Q: The target is a group 1 truncated hemoglobin from a Myxococcales bacterium: MSQTIYDKYGFDAISTIVHDFYGRVLKCDVTAPYFKGYNMERIIKHQTEFLCMLLGGPAKYKGRELEMAHRNLAISEEAFDEVADLLDETLEDHGLTDDEREAVIGAVGATRGVIVRET

The starting antibody Fv is: VH: QVQLVQSGAEVKKPGASVKVSCKASGYTSGILMISWVRQAPGQGIEWMGWIIEVLGTRNYAQKVQGRVTMTTDRSTSTAYMDLRSLRSDDTAVYYCARESLVFLFGDSGDSPEYVWGQGTTVTVSS VL: DVVMTQSPLSLPVTLGQPASISCRSSQSLQSDDGFNYLNWFQQRPGQSPRRLIYKASNRASGVPDRFSGSGSGTDFTLKISRVEAEDVGFYYCMQDFEAPLTFGGGTKVEIK

Predicted structure:
Amino acid sequence: MSQTIYDKYGFDAISTIVHDFYGRVLKCDVTAPYFKGYNMERIIKHQTEFLCMLLGGPAKYKGRELEMAHRNLAISEEAFDEVADLLDETLEDHGLTDDEREAVIGAVGATRGVIVRET
Amino acid sequence: QVQLVQSGAEVKKPGASVKVSCKASGYTSGILMISWVRQAPGQGIEWMGWIIEVLGTRNYAQKVQGRVTMTTDRSTSTAYMDLRSLRSDDTAVYYCARESLVFLFGDSGDSPEYVWGQGTTVTVSS
Amino acid sequence: DVVMTQSPLSLPVTLGQPASISCRSSQSLQSDDGFNYLNWFQQRPGQSPRRLIYKASNRASGVPDRFSGSGSGTDFTLKISRVEAEDVGFYYCMQDFEAPLTFGGGTKVEIK
């Protein structure tokens, strides 16, 4: 049985990655505006828990952020691509392999049609 | 509009296996979570587990752990639930259900849309 | 595992009158942010379930406004303000706060 990504890295590593990733997102002019007005500490917590579940960790739904859903923002193709790139760079900097990064970025890519407004 | 169409009814003997398919029709976007539940005759609904399509992450209910395998085939938009070592108390209607999840930009996990297949009756008798 | 307890098990109702179904969980379903991860499903005779309510009080798409959900923590209620003939069937609460996902035992609604 192959090890899951969660089993390999653990909660603390994934939490560190998510924290670093959102730090980069908030410093990037293209992506930062889409997160204006949110409690980023709470978002980082919820996204860490969700990513852990996606990668084979504890399956808990608690802490999901509903306030973001009501915004229903029109995310541009450029912003989506930059978020994906920042995540990929963050994962690489924290030592994930090419195959592991491809799996995570593939999951992000699957959401494009839900998130991106057509232009 | 997404519809989930499941494979037809099955009659099996104890000790056999059954593989139920669940095919999505229509456009789908997001991280797909496919859940499987069952409902024995005259009983309530019991969760069996889920699979997250793009990542292959699986979470099985303890009662069926070791006897169940959930898989997906993205090229055909089909999910499968394979239940082995069947017993008479596995007789039930089996349902697939699907959510589309998002990550990074919005509410993680929850979708107002929750789509069920039509059900597949599996009868296990000697 | 989170145990979900519904009452009543059987609910005979008169057309046009209100109906109320209770669901109790063995632990709080409320998140840090105050949201409650409790769903209500309707299963009409011979049909698969459909979701009526999510996050305790939000109606799913296409669900008539005569259905409403309320409650928090461990105690939740589904109400039908005026029962119609098409509302006959089983109703289930389900928690999606944590795996394993668990359902209440169901409530049979029937016209008396």

Where do they meet?

A: CDR-H3 reaches into a largely hydrophobic pocket between the target's helices, CDR-H1 and CDR-H2 cover the rim, and VL faces a charged loop. Every statement here about structure or binding rests on computation rather than experiment.

Numbering is sequential along each chain. Binder residues carry VH or VL, and all others are the target's. Each design is compared with the template, the best one so far.

Q: VL E98, in CDR-L3, forms a salt bridge with K60. Does VL E98F make the binder stickier?

A: No, it is predicted to be far less sticky. No reliable pose emerges, but phenylalanine cannot pair charges with lysine, which may explain the loss.

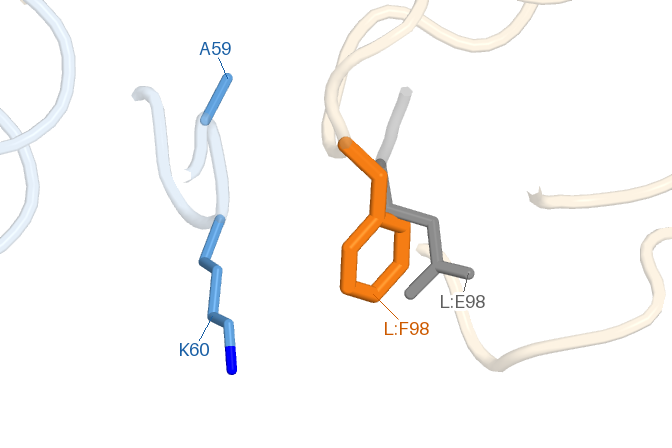
VL E98F beside target A59 and K60, with the old side chain gray, the new one orange and target residues blue. These views use one predicted model apiece and draw its polar contacts as dashes; the text goes by what most predictions agree on, which may be fewer bonds.

Q: VH T57, in CDR-H2, touches L54 and hydrogen-bonds to its backbone, while VH V102, in CDR-H3, rests against V114. Does VH T57E + V102Q tighten or loosen the complex?

A: It greatly loosens the modelled complex, leaving the pose uncertain. Both replacements put longer, polar side chains by hydrophobic surface, a likely mismatch, though neither can be blamed alone.

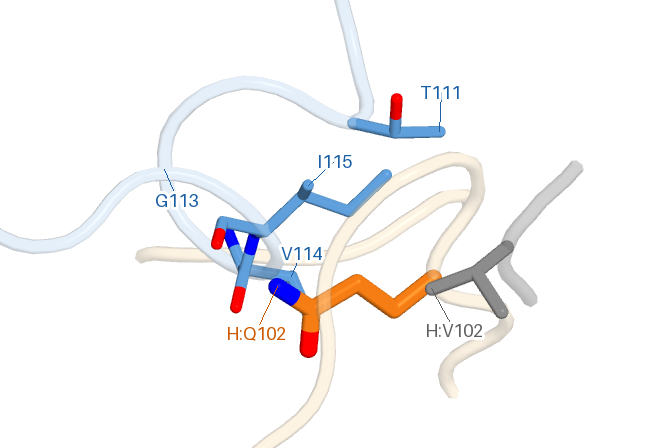
VH V102Q, overlaid on the earlier pose, near target T111, G113, V114 and I115.

Q: In CDR-H3, VH L104 sits among F21, V83 and V108, its backbone bonded to Y22 and Q47. VH S108 has no steady partner. Does VH L104F + S108Y compromise binding?

A: Yes, predicted binding weakens. Phenylalanine adds L87 and tyrosine reaches R42, H46 and E65, but the Y22 hydrogen bond goes and VH F103 leaves L51. The extra bulk may shift the loop.

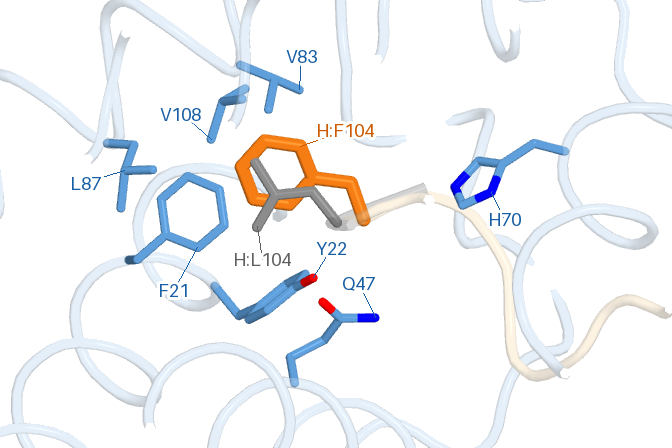
VH L104F among target F21, Y22, Q47, V83, L87 and V108.

Q: VL A99, in CDR-L3, shares a backbone hydrogen bond with A59. Is VL A99L stickier?

A: No, less sticky in the prediction. Leucine trades that bond for packing against A59. Elsewhere, VH L104 gains L87, while CDR-H2 loses some packing at L54 and A107. These contacts give no clear cause.

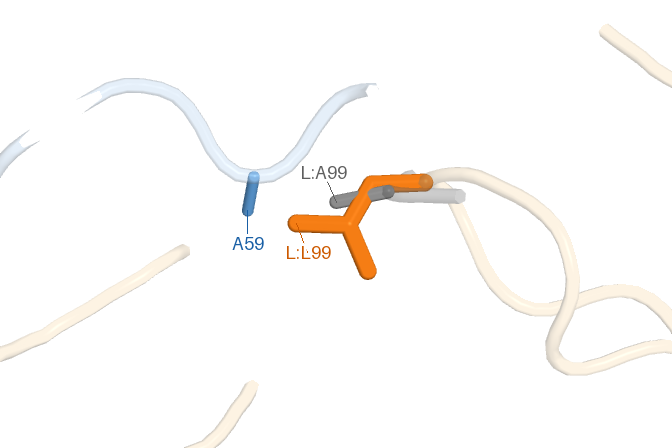
VL A99L beside target A59.

Q: VH F105, in CDR-H3, nestles among F35, I75, V83 and I115. Does VH F105N tighten or loosen the complex?

A: The computed complex is far looser, with no dependable pose. Small, polar asparagine probably cannot stand in for an aromatic ring in such a greasy pocket.

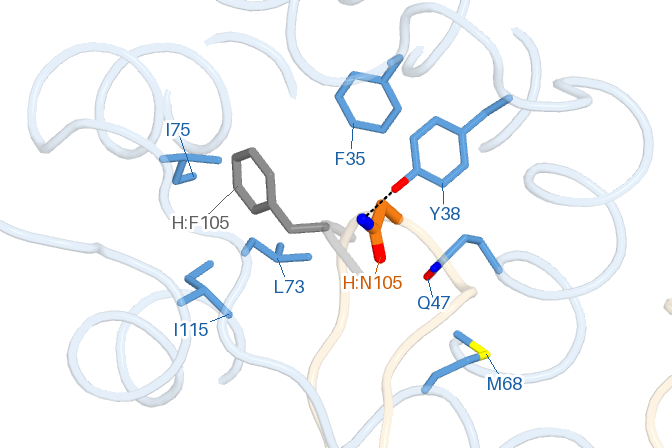
VH F105N with target residues including F35, I75 and I115.

Q: Its neighbour VH G106 only grazes Q47 and M68. Does VH G106P compromise binding?

A: No, it is a predicted improvement and becomes the template. Proline lies against F35 and Y38, although VH F103 loses Q47 and VH F105 loses F35. Its nonpolar ring probably fills space that glycine leaves empty.

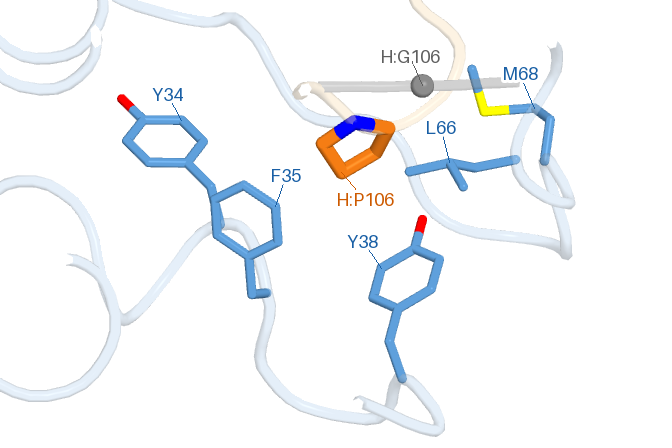
VH G106P near target Y34, F35, Y38, L66 and M68.

Q: VH L55, in CDR-H2, touches L54, A103 and A107. Does VH L55F make the binder stickier?

A: No, it is modelled as less sticky. The ring keeps those partners and adds the target's L55 and V104, but VH S29 loses its hold on G113 and V114. Bulk here may lever CDR-H1 away from the rim.

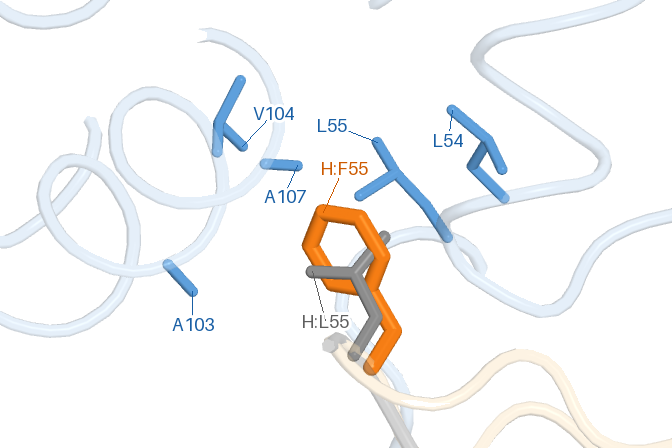
VH L55F against target L54, L55, A103, V104 and A107.

Q: In CDR-H3, VH F103 contacts F50, L51, L54 and V108, while VH S111 has no lasting contact. Does VH F103M + S111K tighten or loosen things?

A: It tightens the modelled complex, and both replacements join the template. Methionine keeps all those partners but L51, and lysine finds no steady one. VH M33 gains Y61 and VH F105 regains F35, while VH T57 loses its packing against L54. Flexible methionine may let the loop settle, but its share cannot be separated from lysine's.

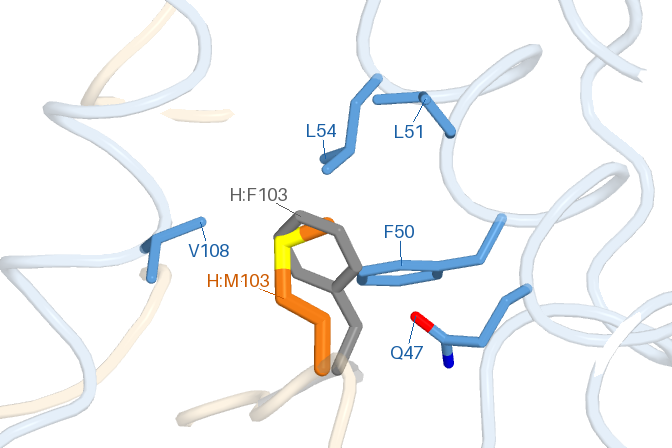
VH F103M among target Q47, F50, L51, L54 and V108.

Q: VH D110, also in CDR-H3, forms a salt bridge with R117. Does VH D110Y compromise binding?

A: No, predicted binding improves, making this the template. Tyrosine leans on V114, VH F105 adds Y34, VH P106 adds I43, and VH D107 hydrogen-bonds to Y38. Covering hydrophobic surface and reseating the loop apparently outweigh the salt bridge.

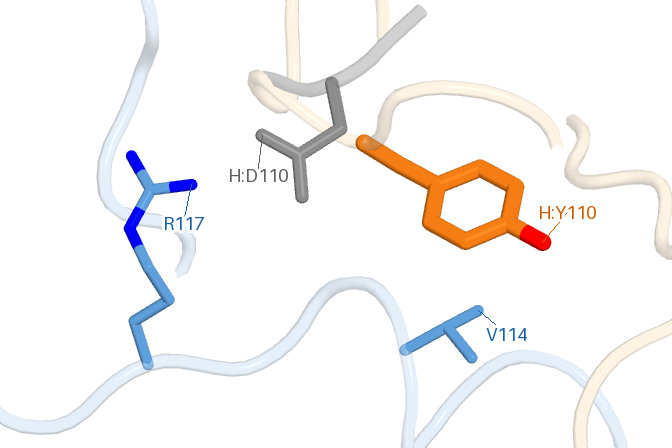
VH D110Y beside target V114 and R117.

Q: VH P106 now touches F35, Y38 and I43. Is VH P106V stickier?

A: No, it is predicted to be about equally sticky, so proline stays. Valine keeps Y38 and I43 and swaps F35 for L66, suggesting that compact nonpolar bulk matters more than proline's rigidity.

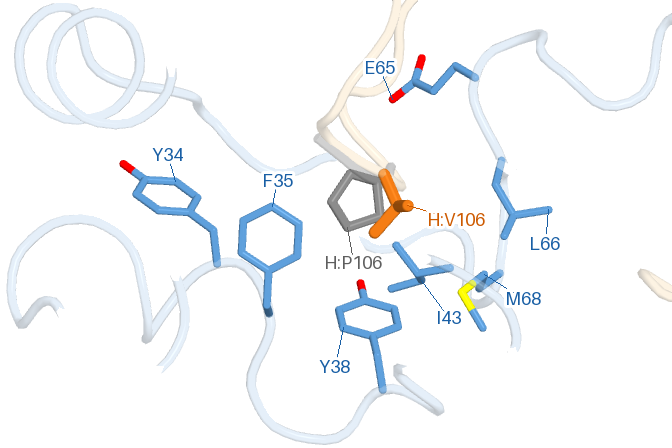
VH P106V with target residues including F35, Y38, I43 and L66.

Q: VL F97, in CDR-L3, pairs backbone to backbone with Y61. Does VL F97Y tighten or loosen the complex?

A: Neither; modelled binding is about the same, and the template stands. Tyrosine only brushes A59, K60 and Y61, while VL D96 gains K62 and VH I31 loses F50. The added hydroxyl seems to find little to do.

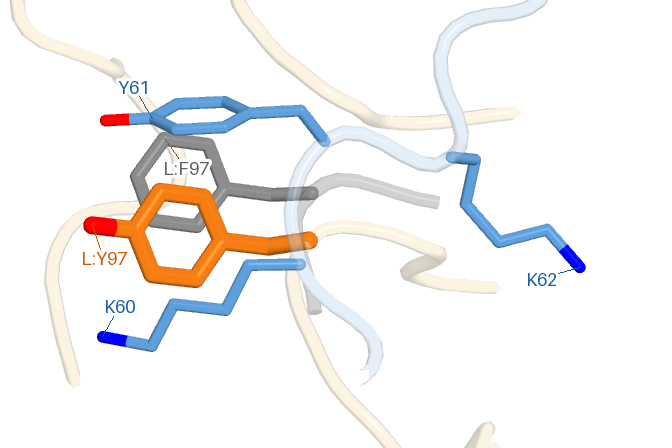
VL F97Y near target K60, Y61 and K62.

Q: VH G30, in CDR-H1, makes a backbone hydrogen bond with A110. Does VH G30M compromise binding?

A: Yes, severely in the prediction. Methionine reaches V114, but the bond disappears. VH I31 trades F50 and L54 for A110, and VH V102 loses T111, though VH D107 gains a bond to R71. Glycine probably allows a close approach that a long side chain prevents.

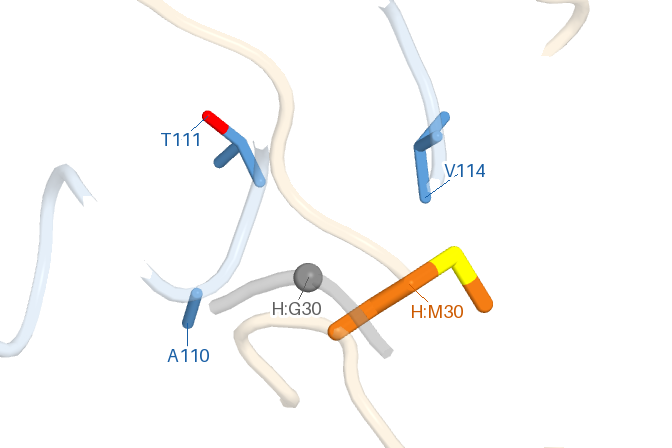
VH G30M beside target A110, T111 and V114.

Q: Next door, VH S29 hydrogen-bonds to the A110 backbone. VH E99, in CDR-H3, forms a salt bridge with R64 but lies near the like-charged E65. Is VH S29W + E99T stickier?

A: No, it is computed to be less sticky. Tryptophan lies on G113 and V114, threonine has no steady partner, and VH D107 loses bonds to L66 and M68. The lost polar contacts probably outweigh the new packing, though either replacement could be responsible.

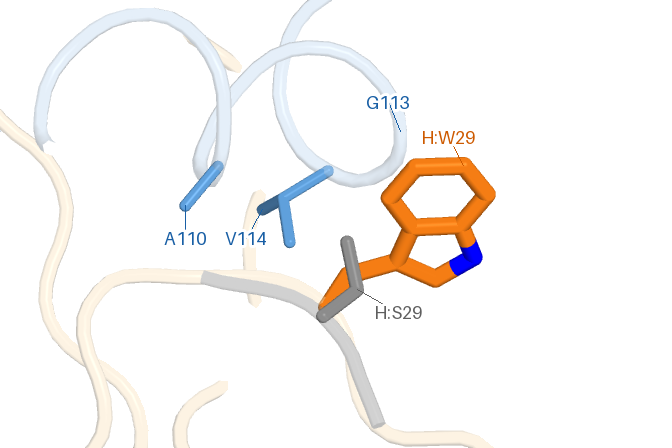
VH S29W near target A110, G113 and V114.

Q: VL A99 still has its backbone bond with A59. Does VL A99I tighten or loosen the complex?

A: Neither; predicted binding roughly matches the template, so alanine stays. Isoleucine rests against A59 instead, while VL F97 loses its Y61 bond and VL E98 its K60 salt bridge. That bridge alone may therefore not explain VL E98F. Nor do the contacts explain why isoleucine is tolerated when leucine, on an earlier template, is not.

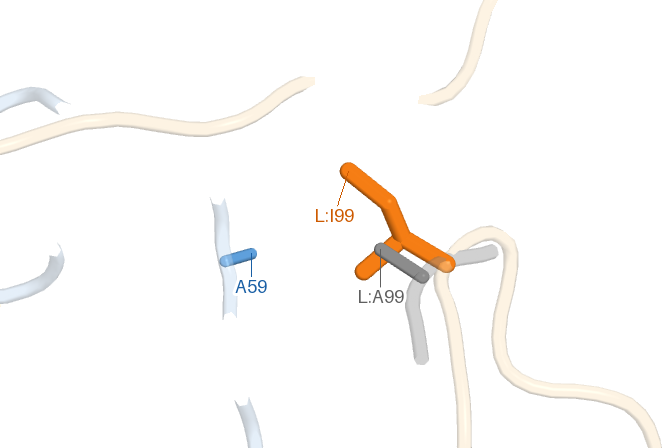
VL A99I beside target A59.

Q: Which design is best overall?

A: VH F103M + G106P + D110Y + S111K, predicted to bind far better than the start: VH: QVQLVQSGAEVKKPGASVKVSCKASGYTSGILMISWVRQAPGQGIEWMGWIIEVLGTRNYAQKVQGRVTMTTDRSTSTAYMDLRSLRSDDTAVYYCARESLVMLFPDSGYKPEYVWGQGTTVTVSS VL: DVVMTQSPLSLPVTLGQPASISCRSSQSLQSDDGFNYLNWFQQRPGQSPRRLIYKASNRASGVPDRFSGSGSGTDFTLKISRVEAEDVGFYYCMQDFEAPLTFGGGTKVEIK

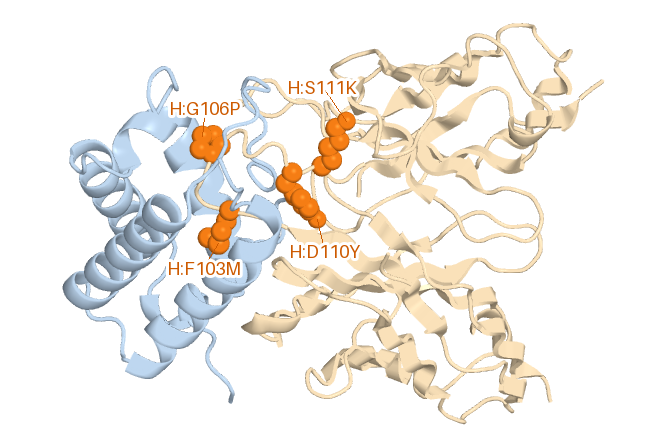
The final complex, with the target pale blue, the binder pale orange and side chains that differ from the start as orange spheres.

Q: What does this target want from a binder?

A: The predictions favor a hydrophobic CDR-H3 fitted to the pocket: leucine at VH 104, an aromatic ring at VH 105, compact proline or valine at VH 106, and tyrosine at VH 110 over V114. Methionine at VH 103 is favored together with lysine at VH 111.

Around the pocket, they favor keeping VH S29 and VH G30 small enough to bond with the A110 backbone, leucine at VH 55, and acidic VH E99 and VL E98 facing R64 and K60. They disfavor polar replacements against hydrophobic surface and extra bulk at VH 30 or VH 55, where a larger side chain gains contacts while its neighbours lose theirs.